Redesigning a minibinder against bacterial NrdH-redoxin

The target, NrdH-redoxin: MPATTVTLLSRPGCHLCDDARAIVTRVVGEVGGVGFEERSILDDEALLERYRDEIPVVLIDDAVHTIWRVDETRLRSALLEDQ

The starting design, a 94-residue minibinder: SNGGDENISAEELIAFIDSLLELVDEGKELVKEVPGPEGEELAEYLDKFEALLKKAKRKVKKAKSKKEVRKIYRRAKRYRKNIKDAIEEIKALQ

Modelled complex:
Amino acid sequence: MPATTVTLLSRPGCHLCDDARAIVTRVVGEVGGVGFEERSILDDEALLERYRDEIPVVLIDDAVHTIWRVDETRLRSALLEDQ
Amino acid sequence: SNGGDENISAEELIAFIDSLLELVDEGKELVKEVPGPEGEELAEYLDKFEALLKKAKRKVKKAKSKKEVRKIYRRAKRYRKNIKDAIEEIKALQ
């Protein structure tokens, strides 16, 4: 099991979420040894209440890394420091 | 109020949010010198933070409990890093 997991919080029909997913999955694949999961905030009322205005949200483990936009270089750096 | 996330007062949180709005204003001035789609994207990003921060300030003014204030504070603290990162990105594009 990977020591670090990146979670994308998203919802269906979210264009920014599609853009974020493309960057996140590429960087996670390049770094290696990092887990990836995606969760729809529509599936969990607590997630919806907490994150509805901030999606897409990228979490590294339990911490918010960024909202709305993903910068490839900043994400890669954060994951490499987390090793 | 001092100490961690659990002890900020509503007044202190409003002042903190206002300091973040100042950072957003700084970023919005800087981004005027970044032409093209990258500048437009960063300007929109800062506009979204401005809207969220103004909404947060209204919620602080209506908050009825310390728990509500702490939740708002934790979100606002997160935004500081994202706003600062955006400003650094804008500076790198100049």

The site centers on target residues V64, H65, T66, I67 and W68, flanked by acidic D53 and E54 and by a charged cluster of R69, D71 and R74. Binder helix 2 surrounds target W68 with Y45, K48, F49 and L52, while helix 3 makes largely polar contacts stretching from target R50 to R74.

All structures and binding outcomes here are computed predictions, not measurements. Each round makes replacements in the working design, the best binder so far. Residues belong to the binder unless marked as the target's.

Round 1. F49V with R78H is disfavored by the calculation. F49 originally rests against target I67 and W68, and R78 forms a salt bridge with target E54. The variant cannot be placed reliably, but a shorter hydrophobic side chain and a mostly neutral histidine could each weaken these contacts.

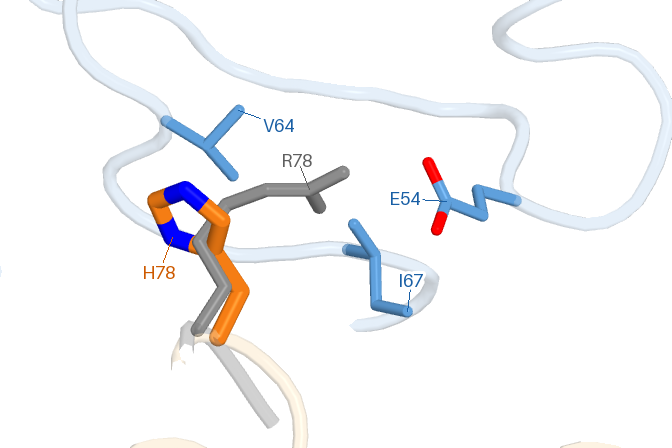
R78H laid onto the earlier pose, with the old side chain gray, the new one orange, and target E54, V64 and I67 blue. These views use one predicted model apiece and draw its polar contacts as dashes; the description keeps to bonds found in a majority of the models.

Round 2. With L52R and E89M, predicted affinity falls, and no dependable binding geometry emerges. Arginine brings charge to where L52 touches target D53 and W68, while methionine cannot keep the E89 salt bridge to target R69. Either could be responsible.

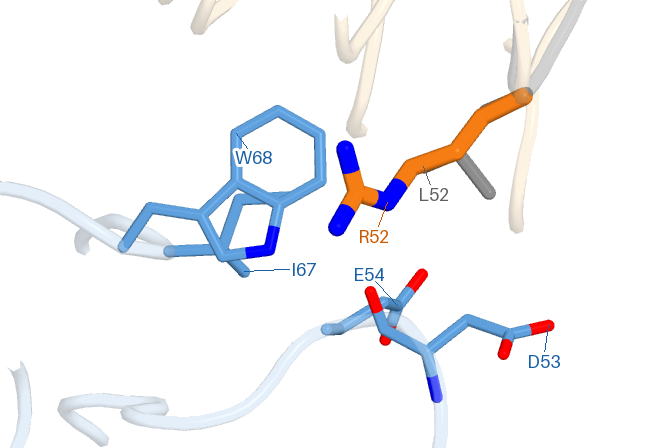
L52R overlaid on the earlier pose, with target D53, E54, I67 and W68.

Round 3. R75K alone is favored by the calculation and enters the working design. Lysine keeps the hydrogen bond to the backbone of target R50 but gives up arginine's packing against that residue. The contacts do not explain the gain.

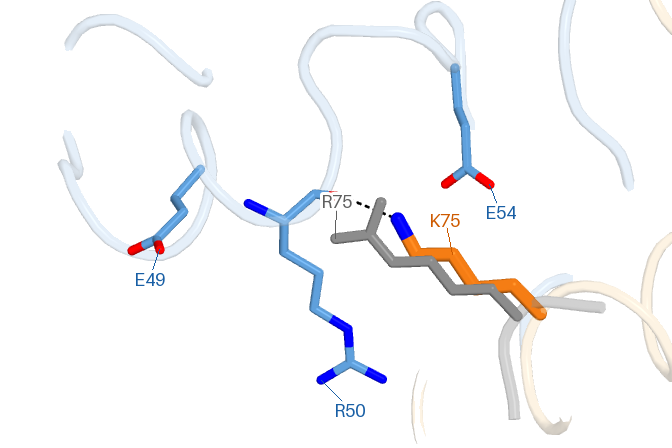
R75K beside target E49, R50 and E54.

Round 4. The K81R and D85N variant is expected to be a much weaker binder. K81 has no lasting target contact, whereas D85 pairs with target R74. Losing that negative charge is the likelier cause, although the new pose is uncertain.

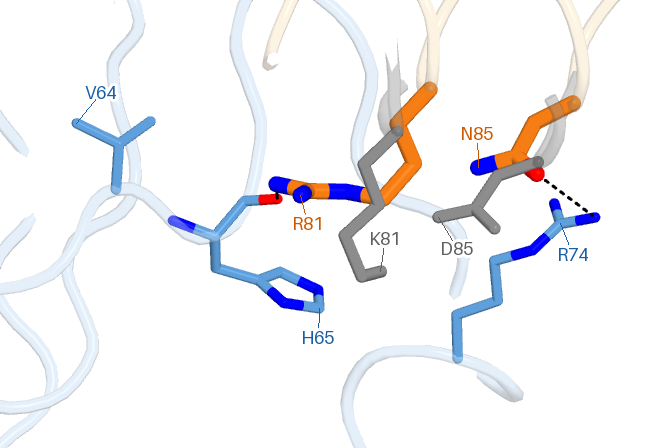
D85N and K81R with target V64, H65 and R74.

Round 5. Combining F49V with N82H is far inferior by the score. N82 only grazes target H65 and T66, while F49 lies against target I67 and W68. The variant finds no convincing placement, as in round 1, which casts suspicion on the shared valine without isolating it.

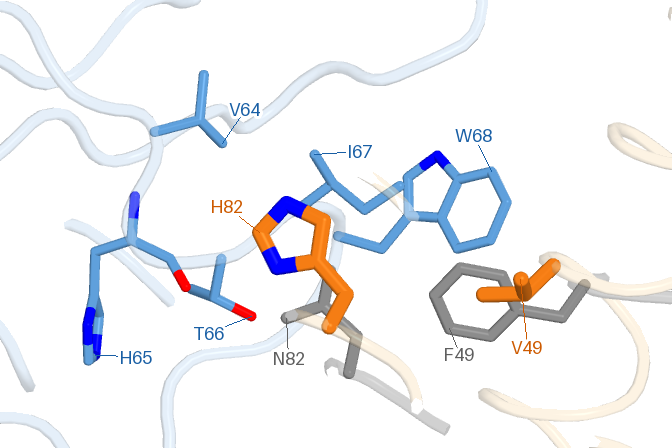
N82H and F49V along target V64 through W68.

Round 6. K67A, K81R and N82L go in together, and predicted affinity rises. Positions 67 and 81 make no steady target contact before or after. Leucine at 82 settles against target T66 and I67, replacing asparagine's marginal contact, so added hydrophobic packing is a plausible but unproven explanation. All three are carried forward.

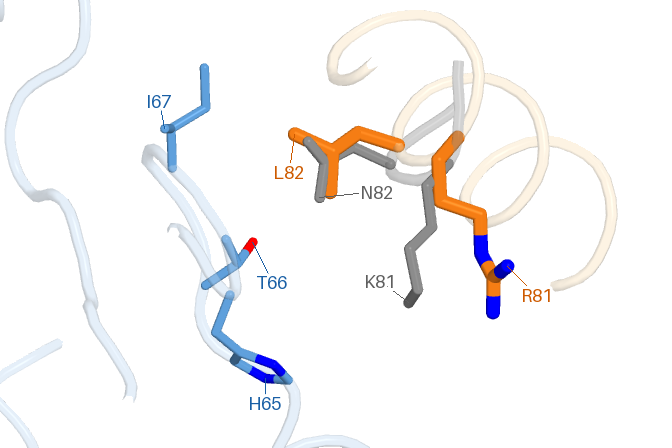
N82L and K81R near target H65, T66 and I67.

Round 7. Y45V plus E89W is inferior by the score. Valine keeps tyrosine's contact with target W68 but not with R69. Tryptophan spreads over target R69, V70 and D71, at the price of salt bridges to target R69 and R74. E41 gains packing against target R69, and L82 leaves target T66. The new packing apparently fails to repay the losses.

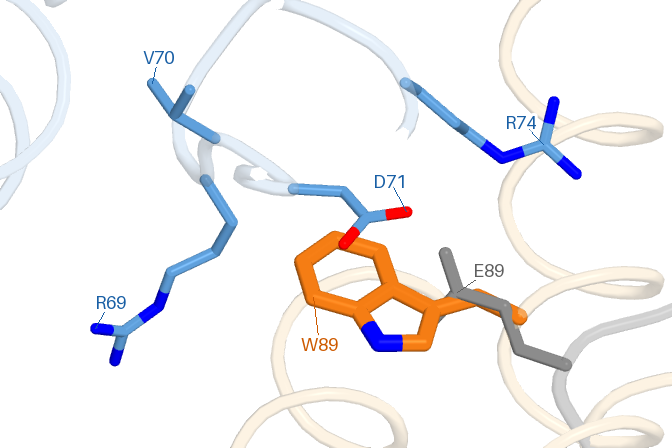
E89W among target R69, V70, D71 and R74.

Round 8. Predicted affinity falls with Y45Q and D85L. Glutamine merely brushes target W68 and R69, where tyrosine sits snugly. Leucine still touches target R74 but cannot pair with its charge, and salt bridges from E88 to target R74 and E89 to target R69 also disappear. Packing and charge may both contribute.

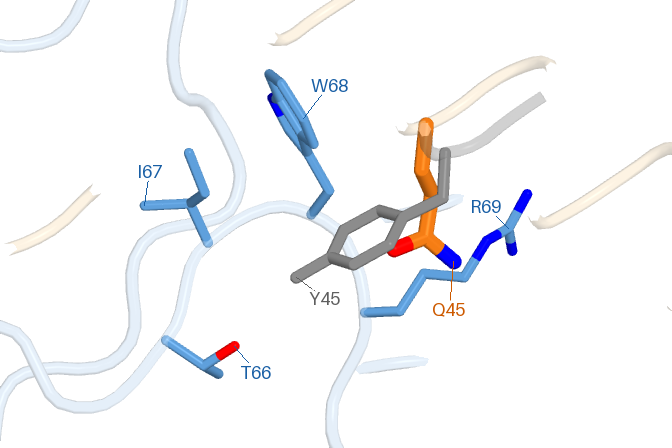
Y45Q facing target T66, I67, W68 and R69.

Round 9. R78K with E89M is strongly disfavored by the calculation. Lysine retains contact with target V64 and adds a salt bridge to target E54, while K71 gains one to target E49. Methionine, however, trades the bridges to target R69 and R74 for packing against target D71 and R74, and L82 loses target T66. Salt bridges seem not to be interchangeable across this site.

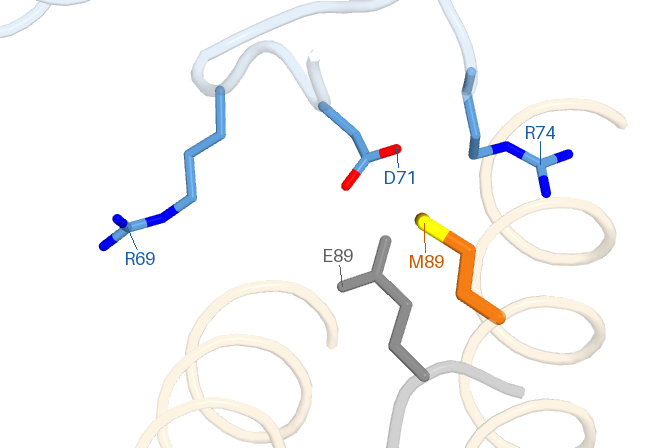
E89M with target R69, D71 and R74.

Round 10. After F49Y and E88Q, predicted affinity falls sharply. Tyrosine keeps the contact with target W68 and adds target I67, while glutamine loses the E88 salt bridge to target R74. The cost could lie in that lost pairing or in bringing a hydroxyl into hydrophobic surroundings.

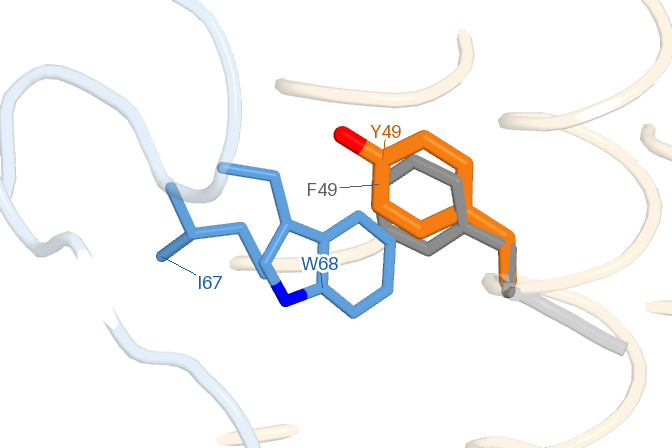
F49Y next to target I67 and W68.

Round 11. The triple replacement K48V, F49I and K55R is far inferior by the score. In the working design, K48 and F49 flank target W68, and K55 pairs with target D53. Beta-branched side chains may suit the helix and the tryptophan ring poorly, but there is no trustworthy pose to confirm this.

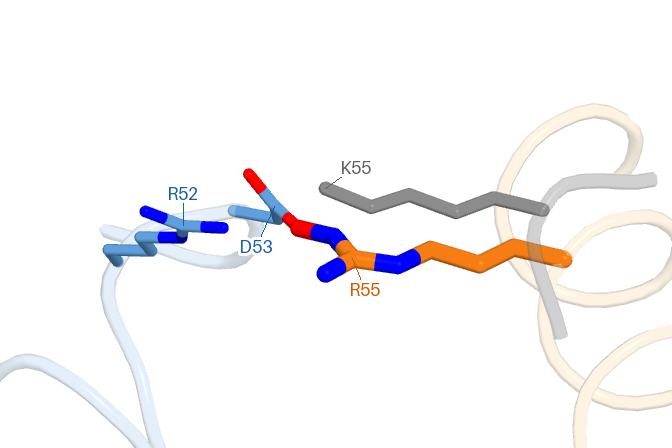
K55R beside target R52 and D53.

Round 12. K48A with D85H is expected to give a weaker binder. Alanine loses lysine's contact with target W68, and the binder adopts a different pose, with histidine against target I67 and W68 where aspartate had paired with target R74. The original contacts may help hold the binder in register.

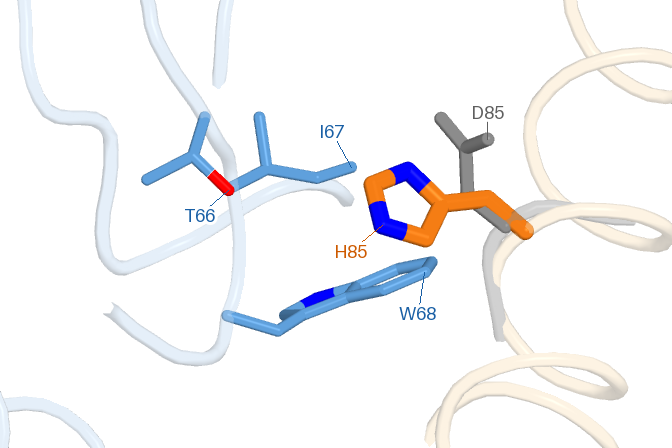
D85H with target T66, I67 and W68, the old binder laid onto the new pose.

Round 13. F49Y and K55R together are heavily disfavored by the calculation. Both positions keep their partners, target W68 and D53 respectively, though L82 loses target T66. So small a change hardly explains the drop. Each replacement has now appeared in two poor variants, but never alone.

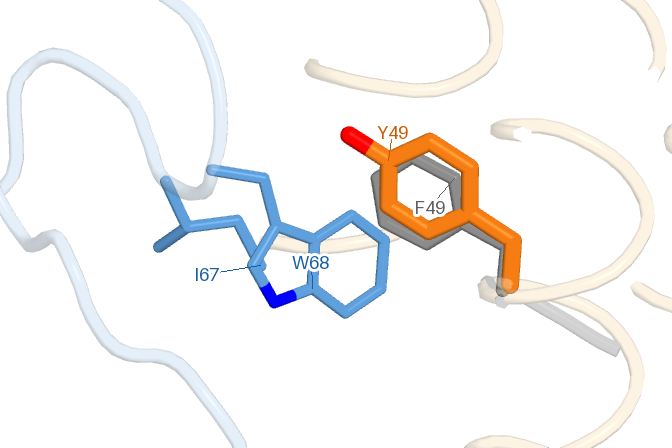
F49Y shown with target I67 and W68.

Round 14. E38K with F49M is superior by the score, and both join the working design. Methionine touches target W68, as phenylalanine does. Position 38, previously without a steady contact, now puts a positive charge near target R69. That would ordinarily repel, so the contacts leave the gain unexplained.

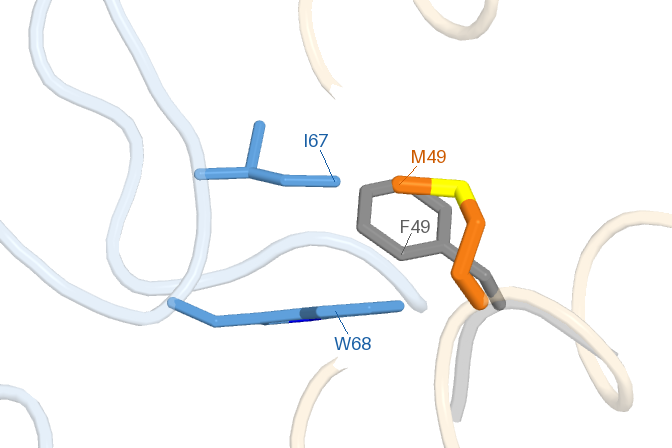
F49M alongside target I67 and W68.

Round 15. The reversal M49F leaves predicted affinity about the same, and M49 stays. Phenylalanine keeps target W68, and both it and Y79 gain contact with target I67, to no evident benefit. Since either residue serves at 49, E38K probably accounts for the previous gain.

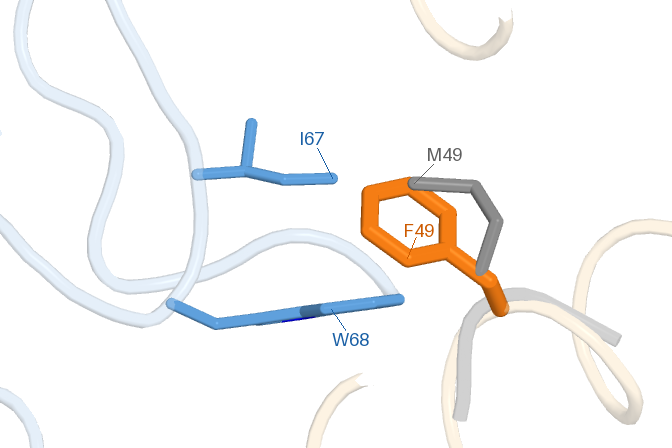
M49F alongside target I67 and W68.

Round 16. With Y45G and Y79I, the design is expected to be a far weaker binder. Glycine removes the ring lying against target W68 and R69 and may loosen the helix, while isoleucine cannot reproduce the Y79 hydrogen bond to target E54. The new contacts are unknown because the complex is not modelled with confidence.

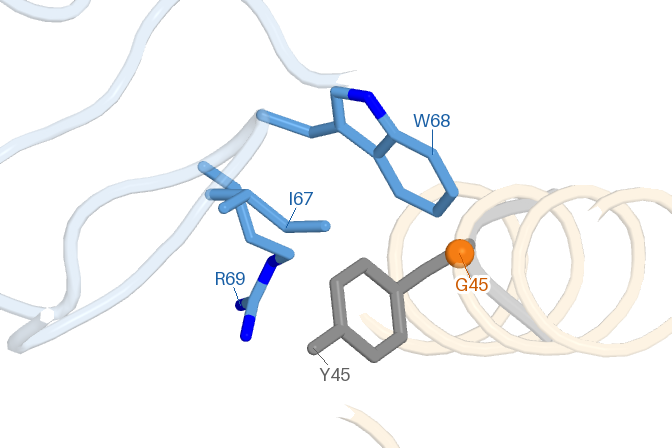
Y45G overlaid on the earlier pose, with target I67, W68 and R69.

Round 17. Y79R with R81K is favored by the calculation, and both are kept. Arginine turns the hydrogen bond with target E54 into a salt bridge, while lysine gives up the hydrogen bonds R81 now makes to the backbone of target V64 and H65. Elsewhere, K38 pairs with target D71, L52 meets target D53, and K75 shifts its backbone partner from target R50 to E49. Target R74 loses a D85 hydrogen bond and the E88 salt bridge. Better pairing with the target's acids may outweigh these losses.

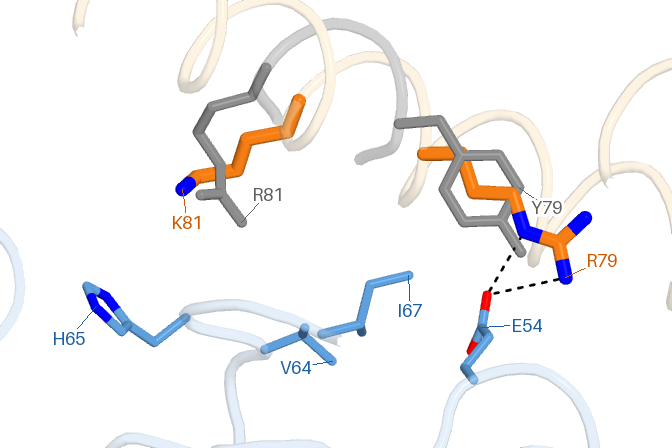
Y79R and R81K with target E54, V64, H65 and I67.

Round 18. E41M and K75W make predicted affinity fall steeply. Methionine cannot maintain the E41 salt bridge to target R69, and bulky tryptophan seems a poor substitute for a lysine bonded to the backbone of target E49. The variant's placement is unreliable, and the two effects cannot be separated.

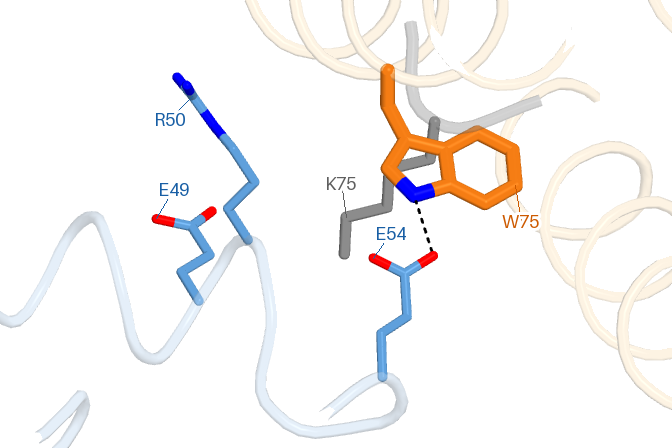
K75W near target E49, R50 and E54.

Round 19. R79Y plus D85N is far inferior by the score. Salt bridges to target E54 and R74 give way to hydrogen bonds and packing. Among other shifts, E88 regains its bridge to target R74, while K38 loses target D71 and L42 loses target R69. Together with rounds 4 and 17, this suggests that charge matters at one or both positions.

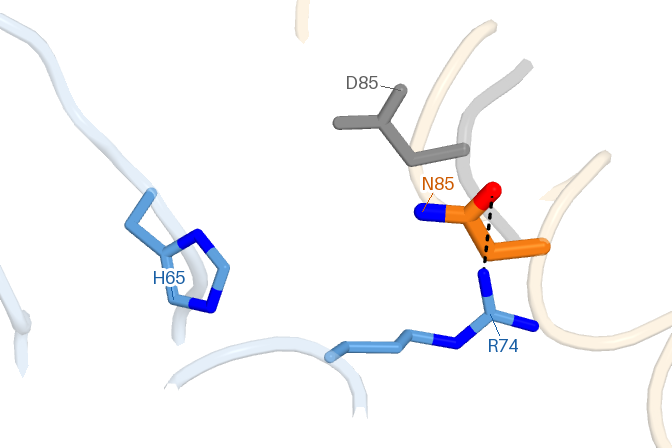
D85N beside target H65 and R74.

The best design overall comes from round 17 and is expected to be a much stronger binder than the start. It carries E38K, F49M, K67A, R75K, Y79R and N82L, with position 81 back at lysine.

Its sequence: SNGGDENISAEELIAFIDSLLELVDEGKELVKEVPGPKGEELAEYLDKMEALLKKAKRKVKKAKSKAEVRKIYRKAKRRRKLIKDAIEEIKALQ

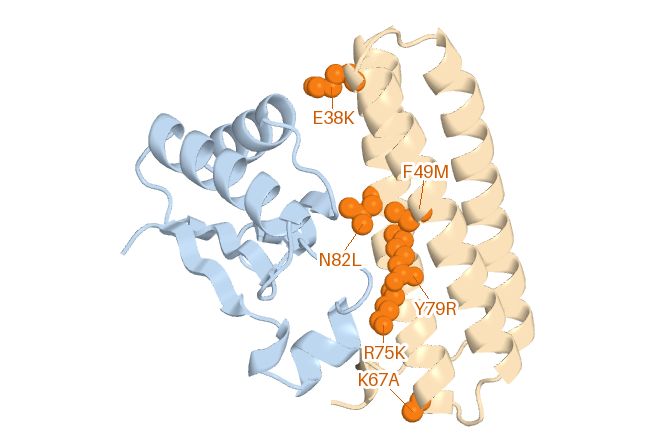
The final complex, with the target pale blue, the binder pale orange, and side chains that differ from the start as orange spheres.

The predictions favor a hydrophobic center bordered by matched charges. On helix 2, Y45, K48, M49 and L52 surround target W68, with an aromatic ring at 45 and either methionine or phenylalanine at 49. On helix 3, leucine at 82 covers target V64, T66 and I67.

Around that center, they favor positive side chains facing the target's acids: K55 at target D53, R78 and R79 at target E54, and K38 at target D71. Acidic E41, D85 and E89 answer target R69 and R74. At 75, lysine is preferred to arginine for bonding to the target backbone.

The predictions argue against shrinking Y45 or K48, placing valine, isoleucine or tyrosine at 49, and exchanging the acids at 41, 85 or 89 for neutral side chains, even ones that add packing. These cautions come from combined replacements, so they are firmest where the pattern recurs, at 45, 49, 85 and 89.